# Side-chain replacements in a minibinder against endoribonuclease YbeY

Target, YbeY from the Terrabacteria group (possibly a single domain): MKIEMSFTNQVDEKYSFYEEYYLSLANVIFKHLNLDAYFIFEVDLVDEKTIHQINKEYRNIDRVTDVISFAFEDHLENLKGDDLPRDLGEIFICVDKAKSQAEEYHHSFEREMAFLFTHGLLHLLGYDHMKVEDEKVMFALQDEIIDIMKL

Starting binder, 64 residues: GIVRVRFRTTKGEELEIYQPIPLNGNTSSSKFLRRLRKRFELYAKFLGLTEEDYERLLEAVRAQ

Computed backbone of the complex, before any changes:
């Protein structure tokens, strides 16, 4: 398994350690799902203004949200070799919303940041919560990952 | 939305890249171009793409 995660911190530099943290968490997630491939994806840490603008400009939703994910399809099938990357997509995480939600849900900030990343990555992998059955599967996976991380 | 952008590389291969594009279709902003460049560099790392390949990608994105 090989992971190329592009990480951009658009907020306070004290959050830059999340690059190593999220790479480690991605390894846990892929191993838990028994996925063995060459993955590439992007993660951005953003503020409320930025995620509001992305939500409005790309989804026509005029509100702040906690996470946005753009799930892509595998598009490198015309290239040879099993070591060709699968481009999963892009995740935007709103740090301000993570803080307020951690307080609201009575969790640590670390747990909320891990939860939002896990949620975004599962969405990039095709998990969905639009139906009750799919929602149960996705939330169960999120809980299992959070438990593995001892959060 | 997310578009599947297809272009021919300078090596002669057909490559498909997924790229989020604003709903109003604006691909001229510096924020959009910075994101496109960042995604291109991820692919260039593994495929040995050149600046001419970036220009081909940009042209293909704007033809969407």
């Amino acid at each position: 398994m090989k992971i190329e995660m592009s990480f951009t911190n658009q907020v306070d530099e004290k959050y830059s350690f999340y690059e190593e943290y999220y790479l480690s968490l991605a390894n846990v997630i892929f191993k838990h799902l028994n996925l063995d491939a060459y993955f590439i994806f992007e993660v951005d840490l953003v503020d409320e203004k930025t995620i509001h603008q992305i939500n409005k400009e790309y989804r026509n939703i005029d509100r702040v949200t906690d996470v946005i994910s753009f799930a892509f399809e595998d598009h490198l099938e015309n290239l040879k070799g099993d070591d060709l990357p699968r481009d999963l997509g892009e995740i935007f995480i709103c740090v301000d919303k993570a803080k307020s939600q951690a307080e609201e849900y009575h969790h640590s900030f670390e747990r909320e940041m891990a939860f939002l990343f896990t949620h975004g990555l599962l969405h990039l992998l095709g998990y969905d919560h639009m139906k009750v059955e799919d929602e149960k599967v996705m939330f169960a996976l999120q809980d299992e990952i959070i438990d593995i991380m001892k959060l | 939305g997310i578009v599947r952008v297809r272009f021919r590389t300078t090596k002669g291969e057909e490559l498909e890249i997924y790229q989020p594009i604003p709903l109003n279709g604006n691909t001229s902003s510096s924020k959009f171009l910075r994101r496109l460049r960042k995604r291109f560099e991820l692919y260039a790392k593994f495929l040995g793409l050149t600046e001419e390949d970036y220009e081909r990608l940009l042209e293909a994105v704007r033809a969407q």

The site spans a target sheet and a neighboring helix. The binder's strands lay I2, Y18 and P20 across an aromatic patch formed by target Y58, F70 and F72, and the following loop meets target E57 through N60. The binder's first helix crosses the sheet, where K38, R39 and K45 pair with acidic side chains.

All structures and outcomes here are computed rather than measured, with each effect judged by comparing the scores of predicted interfaces. Each mutant is made from the running best, initially the starting binder. Residues belong to the binder unless marked as the target's.

## I17Q

I17, in the second strand, has no steady contact with the target. Its replacement by glutamine is far inferior by the score, and the binder can no longer be placed with confidence. Lost contacts cannot explain this; isoleucine may instead support the binder's own fold.

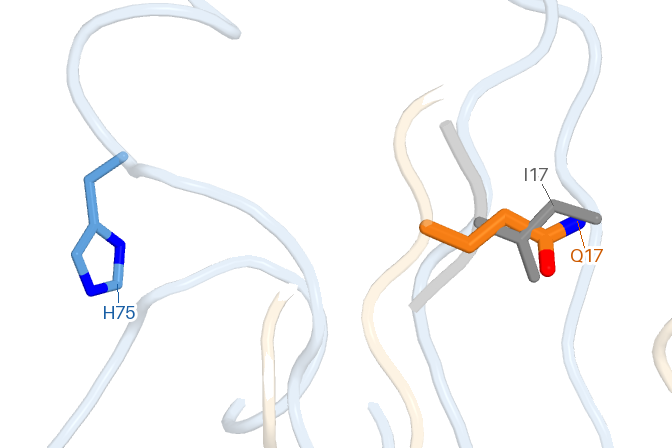
I17Q near target H75, with the old side chain in gray, the new one in orange and target residues in blue. Here and below, any dashes link polar atoms that lie close in one sampled model; the text follows the consensus of the predictions, so the two can differ.

## L15I/E16Q

In the same strand, L15 grazes target L79, and E16 grazes target H75 and L76. The mutant scores about level with the running best and is not kept. I15 has no steady partner, and Q16 only brushes target N78, suggesting that these peripheral positions tolerate conservative changes.

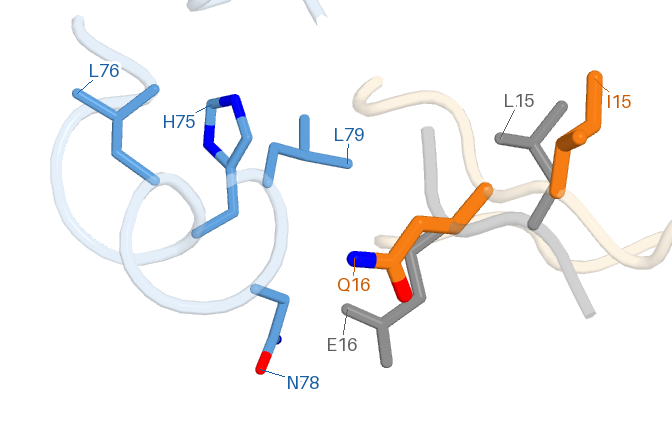
L15I/E16Q with target H75, L76, N78 and L79.

## F46V

F46, in the first helix, rests against target E4, Y38 and I40. By the score, valine is far superior, and this mutant becomes the running best.

V46 still touches target E4 and Y38 but exchanges target I40 for P85. Nearby, L42 gains target E4 and I40 while losing target E42, and K31 reaches target Q53. The smaller side chain probably lets the helix settle more favorably against the sheet.

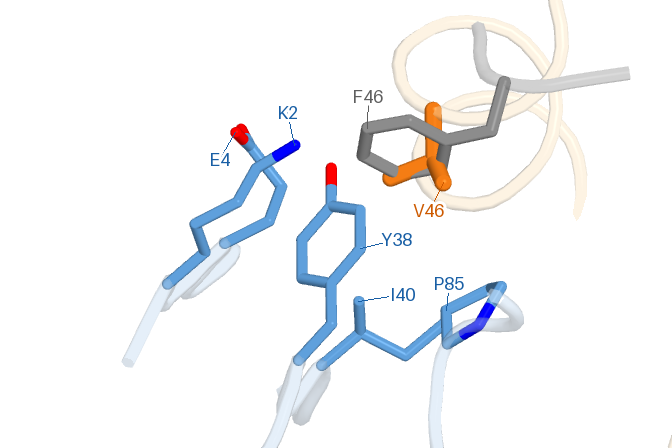
F46V with target K2, E4, Y38, I40 and P85.

## L23N/Y43E

Loop residue L23 forms a backbone hydrogen bond with target E57 and lies along target E57 through N60. In the helix, Y43 contacts target I40 and hydrogen-bonds to target D87.

The pair of replacements proves far inferior by the score, with no reliable placement of the binder. Glutamate may repel target D87, and asparagine offers less nonpolar surface than leucine, but their effects cannot be separated.

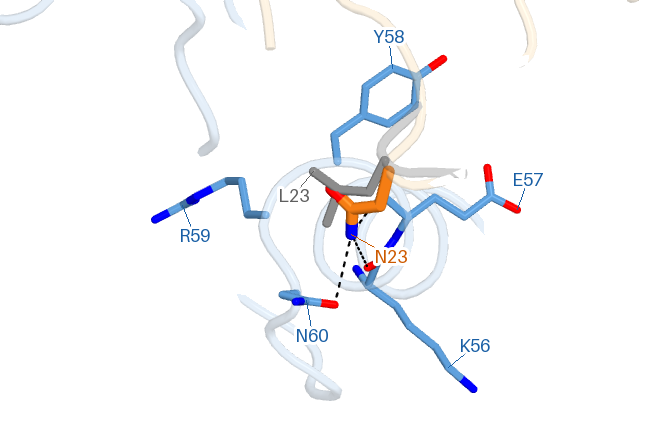
L23N beside target K56, E57, Y58, R59 and N60.

## Y18F/Y43K

Both replacements remove a tyrosine: Y18 lies against target F72, and Y43 against target I40 and D87. The score rates this mutant far inferior, and its binding arrangement is uncertain.

Both charges have now fared badly at position 43, hinting that the ring and hydroxyl suit this partly nonpolar, partly acidic spot. Each came with a second replacement, however, so the inference is tentative.

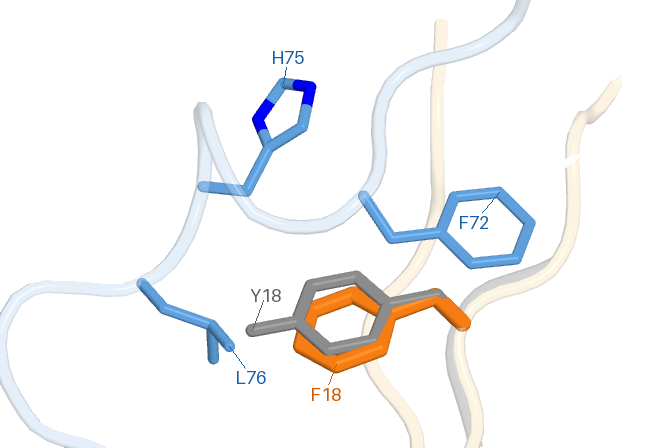
Y18F with target F72, H75 and L76.

## L42Y/V46I

L42 sits over target E4, S6, I40 and F41, while V46, a helical turn away, meets target E4, Y38 and P85. Enlarging both gives a mutant far inferior by the score.

Y42 hydrogen-bonds to the backbone of target S6 but loses target E4 and F41, and I46 retains only target P85. Further off, R35 loses its hydrogen bond to target Y58. The added bulk may unseat the helix, at a cost that a new hydrogen bond does not repay.

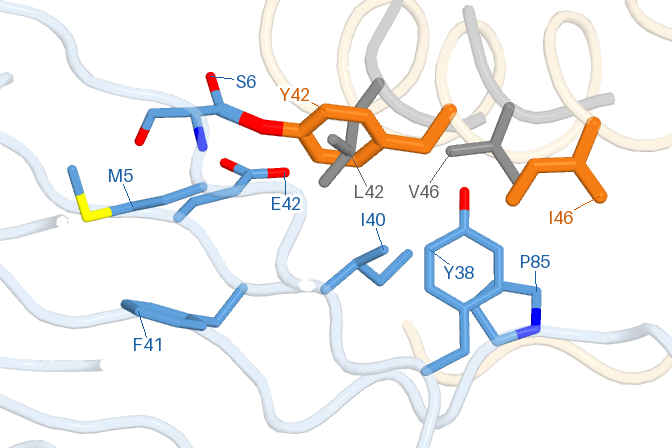
L42Y/V46I with target residues including S6, Y38, I40, F41 and P85.

## K45R

K45, in the helix, both lies against target E4 and forms a salt bridge with it. Arginine here is inferior by the score. The bridge survives, but the close packing goes, as does the contact of K31 with target Q53. Side-chain shape seems to matter as well as charge.

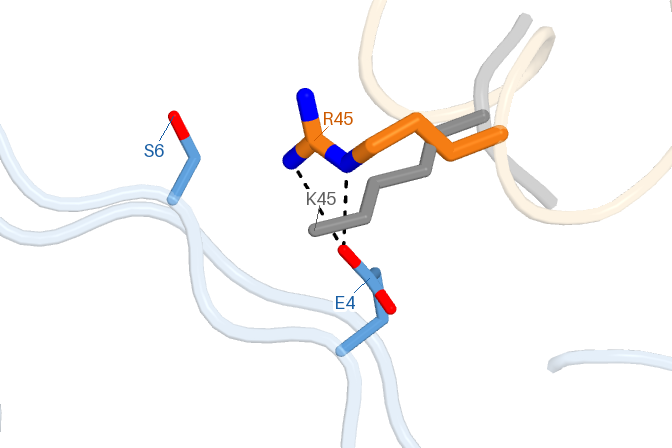
K45R with target E4 and S6.

## R35Q/V46I

Helix residue R35 touches target I54 and hydrogen-bonds to target Y58; V46 contacts target E4, Y38 and P85. The result is inferior to the running best by the score.

Q35 keeps the hydrogen bond but loses target I54, and I46 trades target P85 for I40. R39 also loses its salt bridge with target E90. V46I has now appeared in two inferior mutants, which casts suspicion on it without isolating its effect.

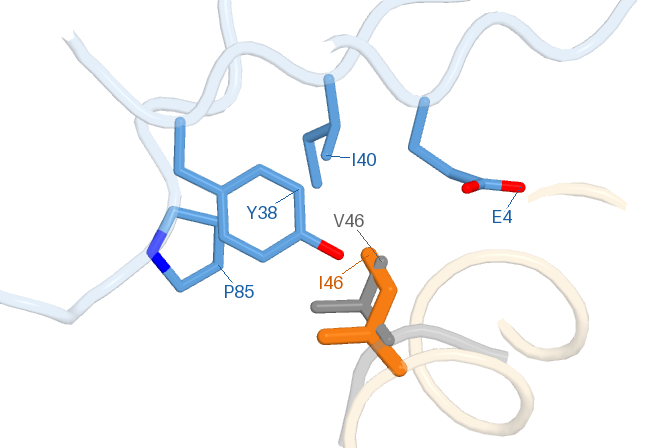
V46I with target E4, Y38, I40 and P85.

## Y18P

This replacement puts proline in the second strand, where Y18 meets target F72. By the score it is far inferior.

P18 still touches target F72, but the binder shifts. P20 leaves target Y58, F70 and F72, while I21 moves onto target Y58 and F70. Proline restricts the backbone and lacks an amide hydrogen, so it probably distorts the strand that positions P20.

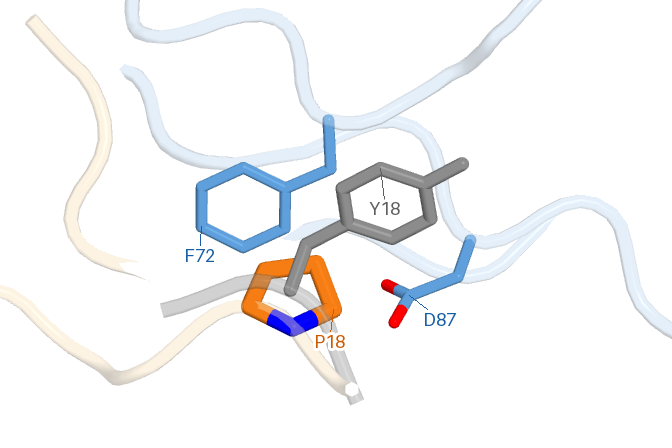
Y18P with target F72 and D87.

## P20R/K38Q

Strand residue P20 nestles among target Y58, F70, F72 and E90. K38, in the helix, touches target T8 and forms a salt bridge with target D44.

The mutant comes out far inferior by the score, and no dependable complex is predicted. A long, charged arginine plausibly fits the aromatic patch poorly, while glutamine cannot form the salt bridge. Either change could contribute.

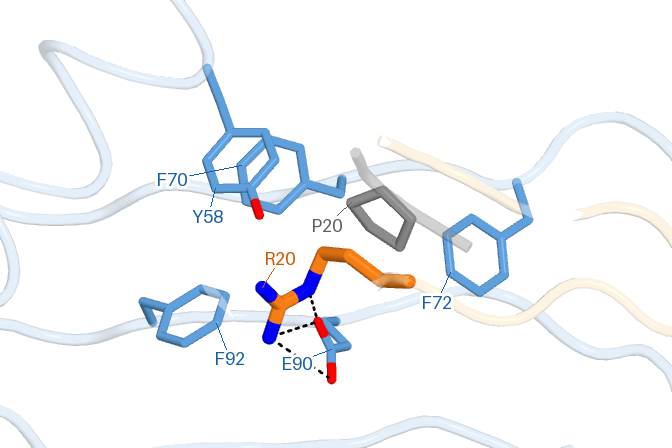
P20R with target Y58, F70, F72, E90 and F92.

## K31H/K38Q

Two helix lysines change: K31, which hydrogen-bonds to target Q53, and K38, the partner of target T8 and D44. Together the replacements are inferior by the score.

H31 only skims target I54 and Y58. Q38 hydrogen-bonds to target T8, but the bridge to target D44 is gone, a plausible part of the cost. Since K38Q appears here with a smaller penalty, P20R probably contributed to the previous, larger one.

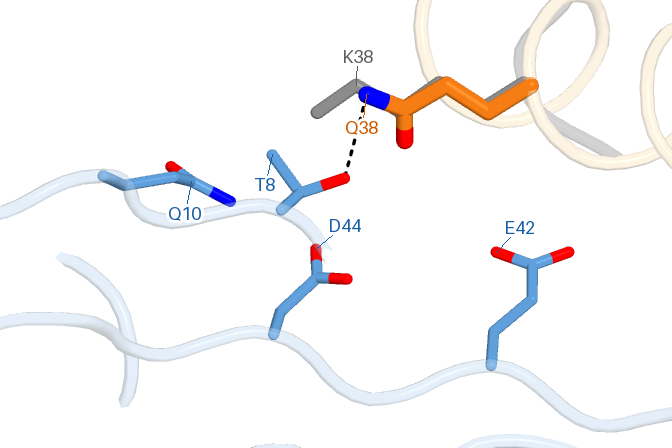
K38Q with target T8, Q10, E42 and D44.

## V3M/R35M

V3, in the first strand, has no steady target partner, whereas R35 touches target I54 and hydrogen-bonds to target Y58. The double methionine mutant is superior by the score and becomes the running best.

M3 also lacks steady contact, and M35 lies against target Y58. A flexible, nonpolar chain may suit that ring better than a hydrogen bond does. An effect of M3 on the binder's fold cannot be excluded.

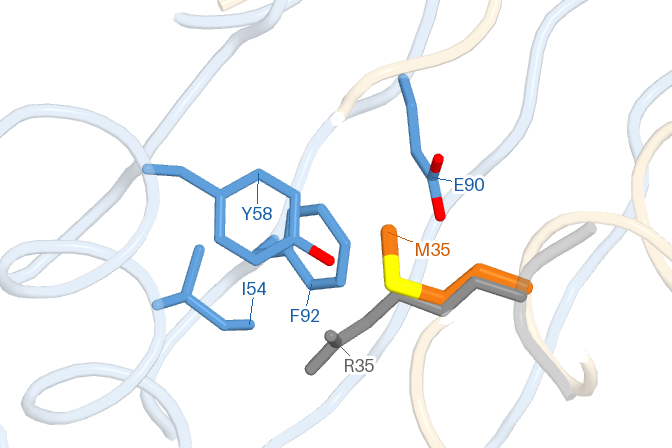
R35M with target I54, Y58, E90 and F92.

## F32L

F32, in the helix, makes only glancing contact with target Y58. Leucine in its place is inferior by the score.

L32 has no steady target contact. Along the helix, M35 loses target Y58, K38 loses target T8 and L42 loses target F41, although the strands gain contacts around target H75 and E77. The phenylalanine may brace the helix in a useful position.

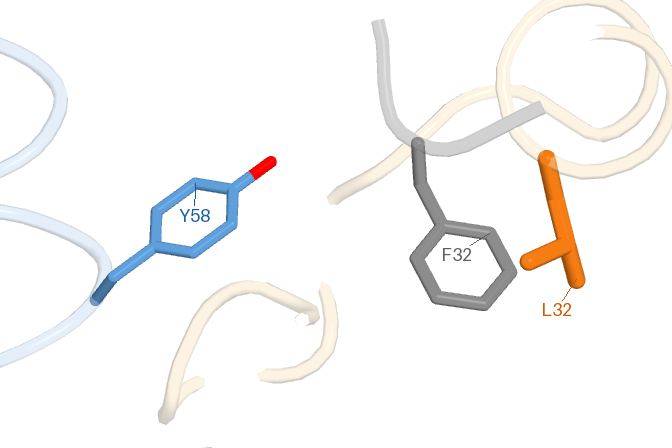
F32L near target Y58.

## G1K/K45P

G1 forms a backbone hydrogen bond with target Y58, and K45 pairs with target E4. The score places this mutant far below the running best.

K1 preserves the backbone bond. P45 has no steady contact, and V46 also parts from target E4. Proline is the likelier cause, since it removes a salt bridge and tends to disrupt helices, though it is not tested alone.

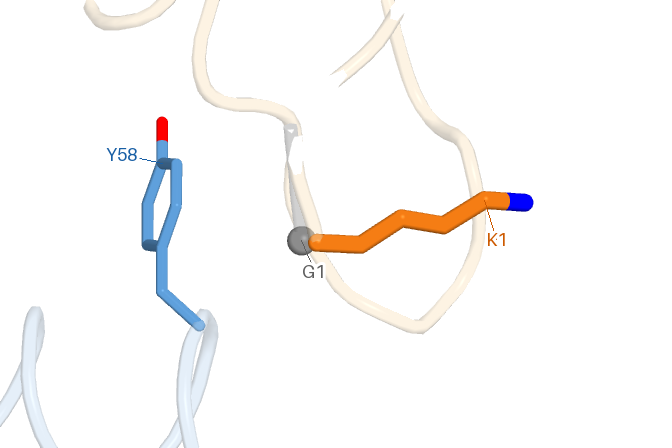
G1K near target Y58.

## L23V/K31M

L23 lies along target Y58, R59 and N60, its backbone bonded to target E57. In the running best, K31 only brushes target Q53. This mutant is superior by the score, and both replacements are carried forward.

V23 preserves the loop's contacts, while M31 settles against target Q53, I54 and Y58. Fuller nonpolar coverage of the target helix is a reasonable explanation, although valine may also contribute.

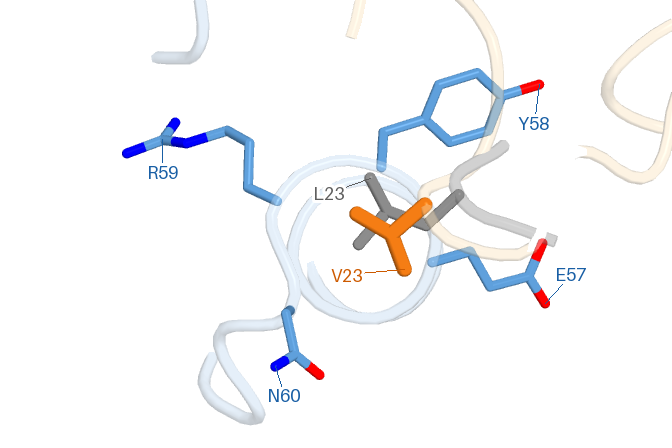
L23V with target E57, Y58, R59 and N60.

## Y18Q

Glutamine now replaces Y18, the strand residue resting on target F72. Superior by the score, the mutant becomes the running best.

Q18 keeps that contact and adds a hydrogen bond to the backbone of target E73. R4 gains a salt bridge with the same glutamate, and R39 hydrogen-bonds to the backbone of target G89. The position apparently needs no ring: glutamine supplies contact and a polar tip without proline's backbone restriction.

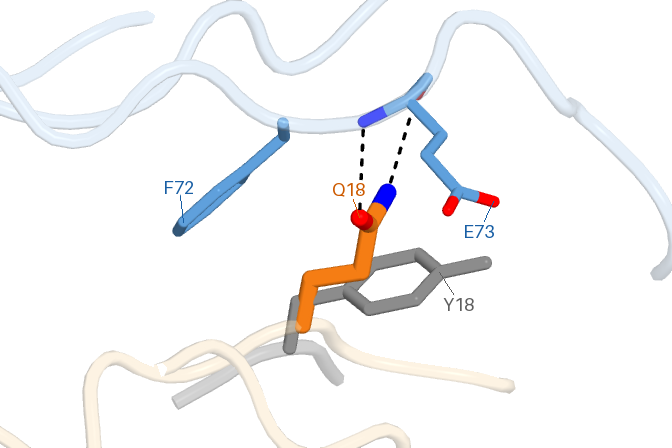
Y18Q with target F72 and E73.

## R39Y

From the helix, R39 touches target E42 and F72, forms salt bridges with target E42, D87 and E90, and hydrogen-bonds to the backbone of target G89. Tyrosine is far inferior by the score.

Y39 still touches target E42 and F72 and makes a backbone hydrogen bond with the former, but all its salt bridges vanish. A neutral ring probably cannot replace a positive charge within this acidic cluster.

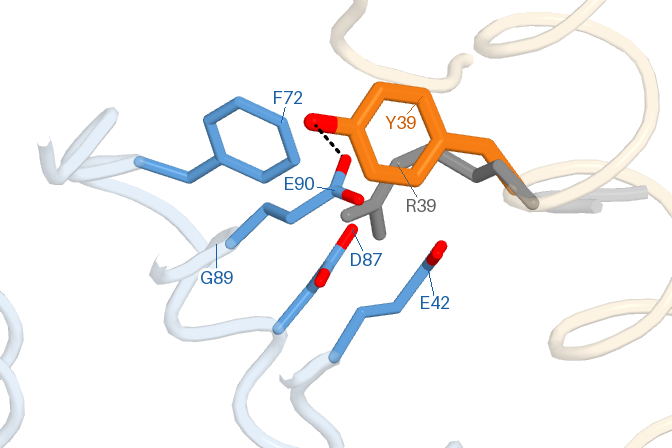
R39Y with target E42, F72, D87, G89 and E90.

## V3M/Y18Q/L23V/K31M/R35M/F46V

The best design overall carries these six replacements. It is far superior to the starting binder by the score, and its interface is predicted with confidence.

Final sequence: GIMRVRFRTTKGEELEIQQPIPVNGNTSSSMFLRMLRKRFELYAKVLGLTEEDYERLLEAVRAQ

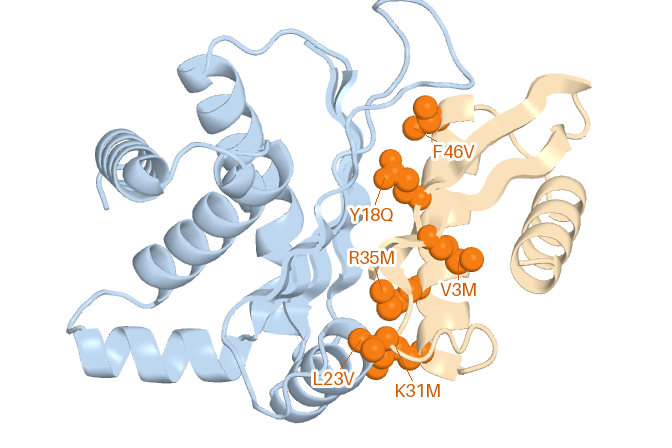
The final complex, with the target in pale blue, the binder in pale orange and side chains that differ from the start as orange spheres.

## What the predictions favor against YbeY

Over the target's aromatic patch and helix, the predictions favor nonpolar side chains. I2 and P20 cover target F70 and F72, while P20, P22, V23, M31 and M35 surround target Y58. Polar contacts flank this region: the backbone of V23 bonds to target E57, and Q18 and R4 engage target E73.

Across the acidic sheet, they favor positive charge, with arginine at 39 for target E42, D87 and E90, lysine at 38 for target D44, and lysine at 45 for target E4. Beside these, the preferred combination is leucine at 42, tyrosine at 43 and a small valine at 46.

The modelled results argue against extra bulk at 42 and 46, proline at 18 or 45 and loss of the charge at 39, and more tentatively against charged residues at 20 or 43. They also favor keeping I17 and F32, which have little contact with the target but may hold the binding surface in shape.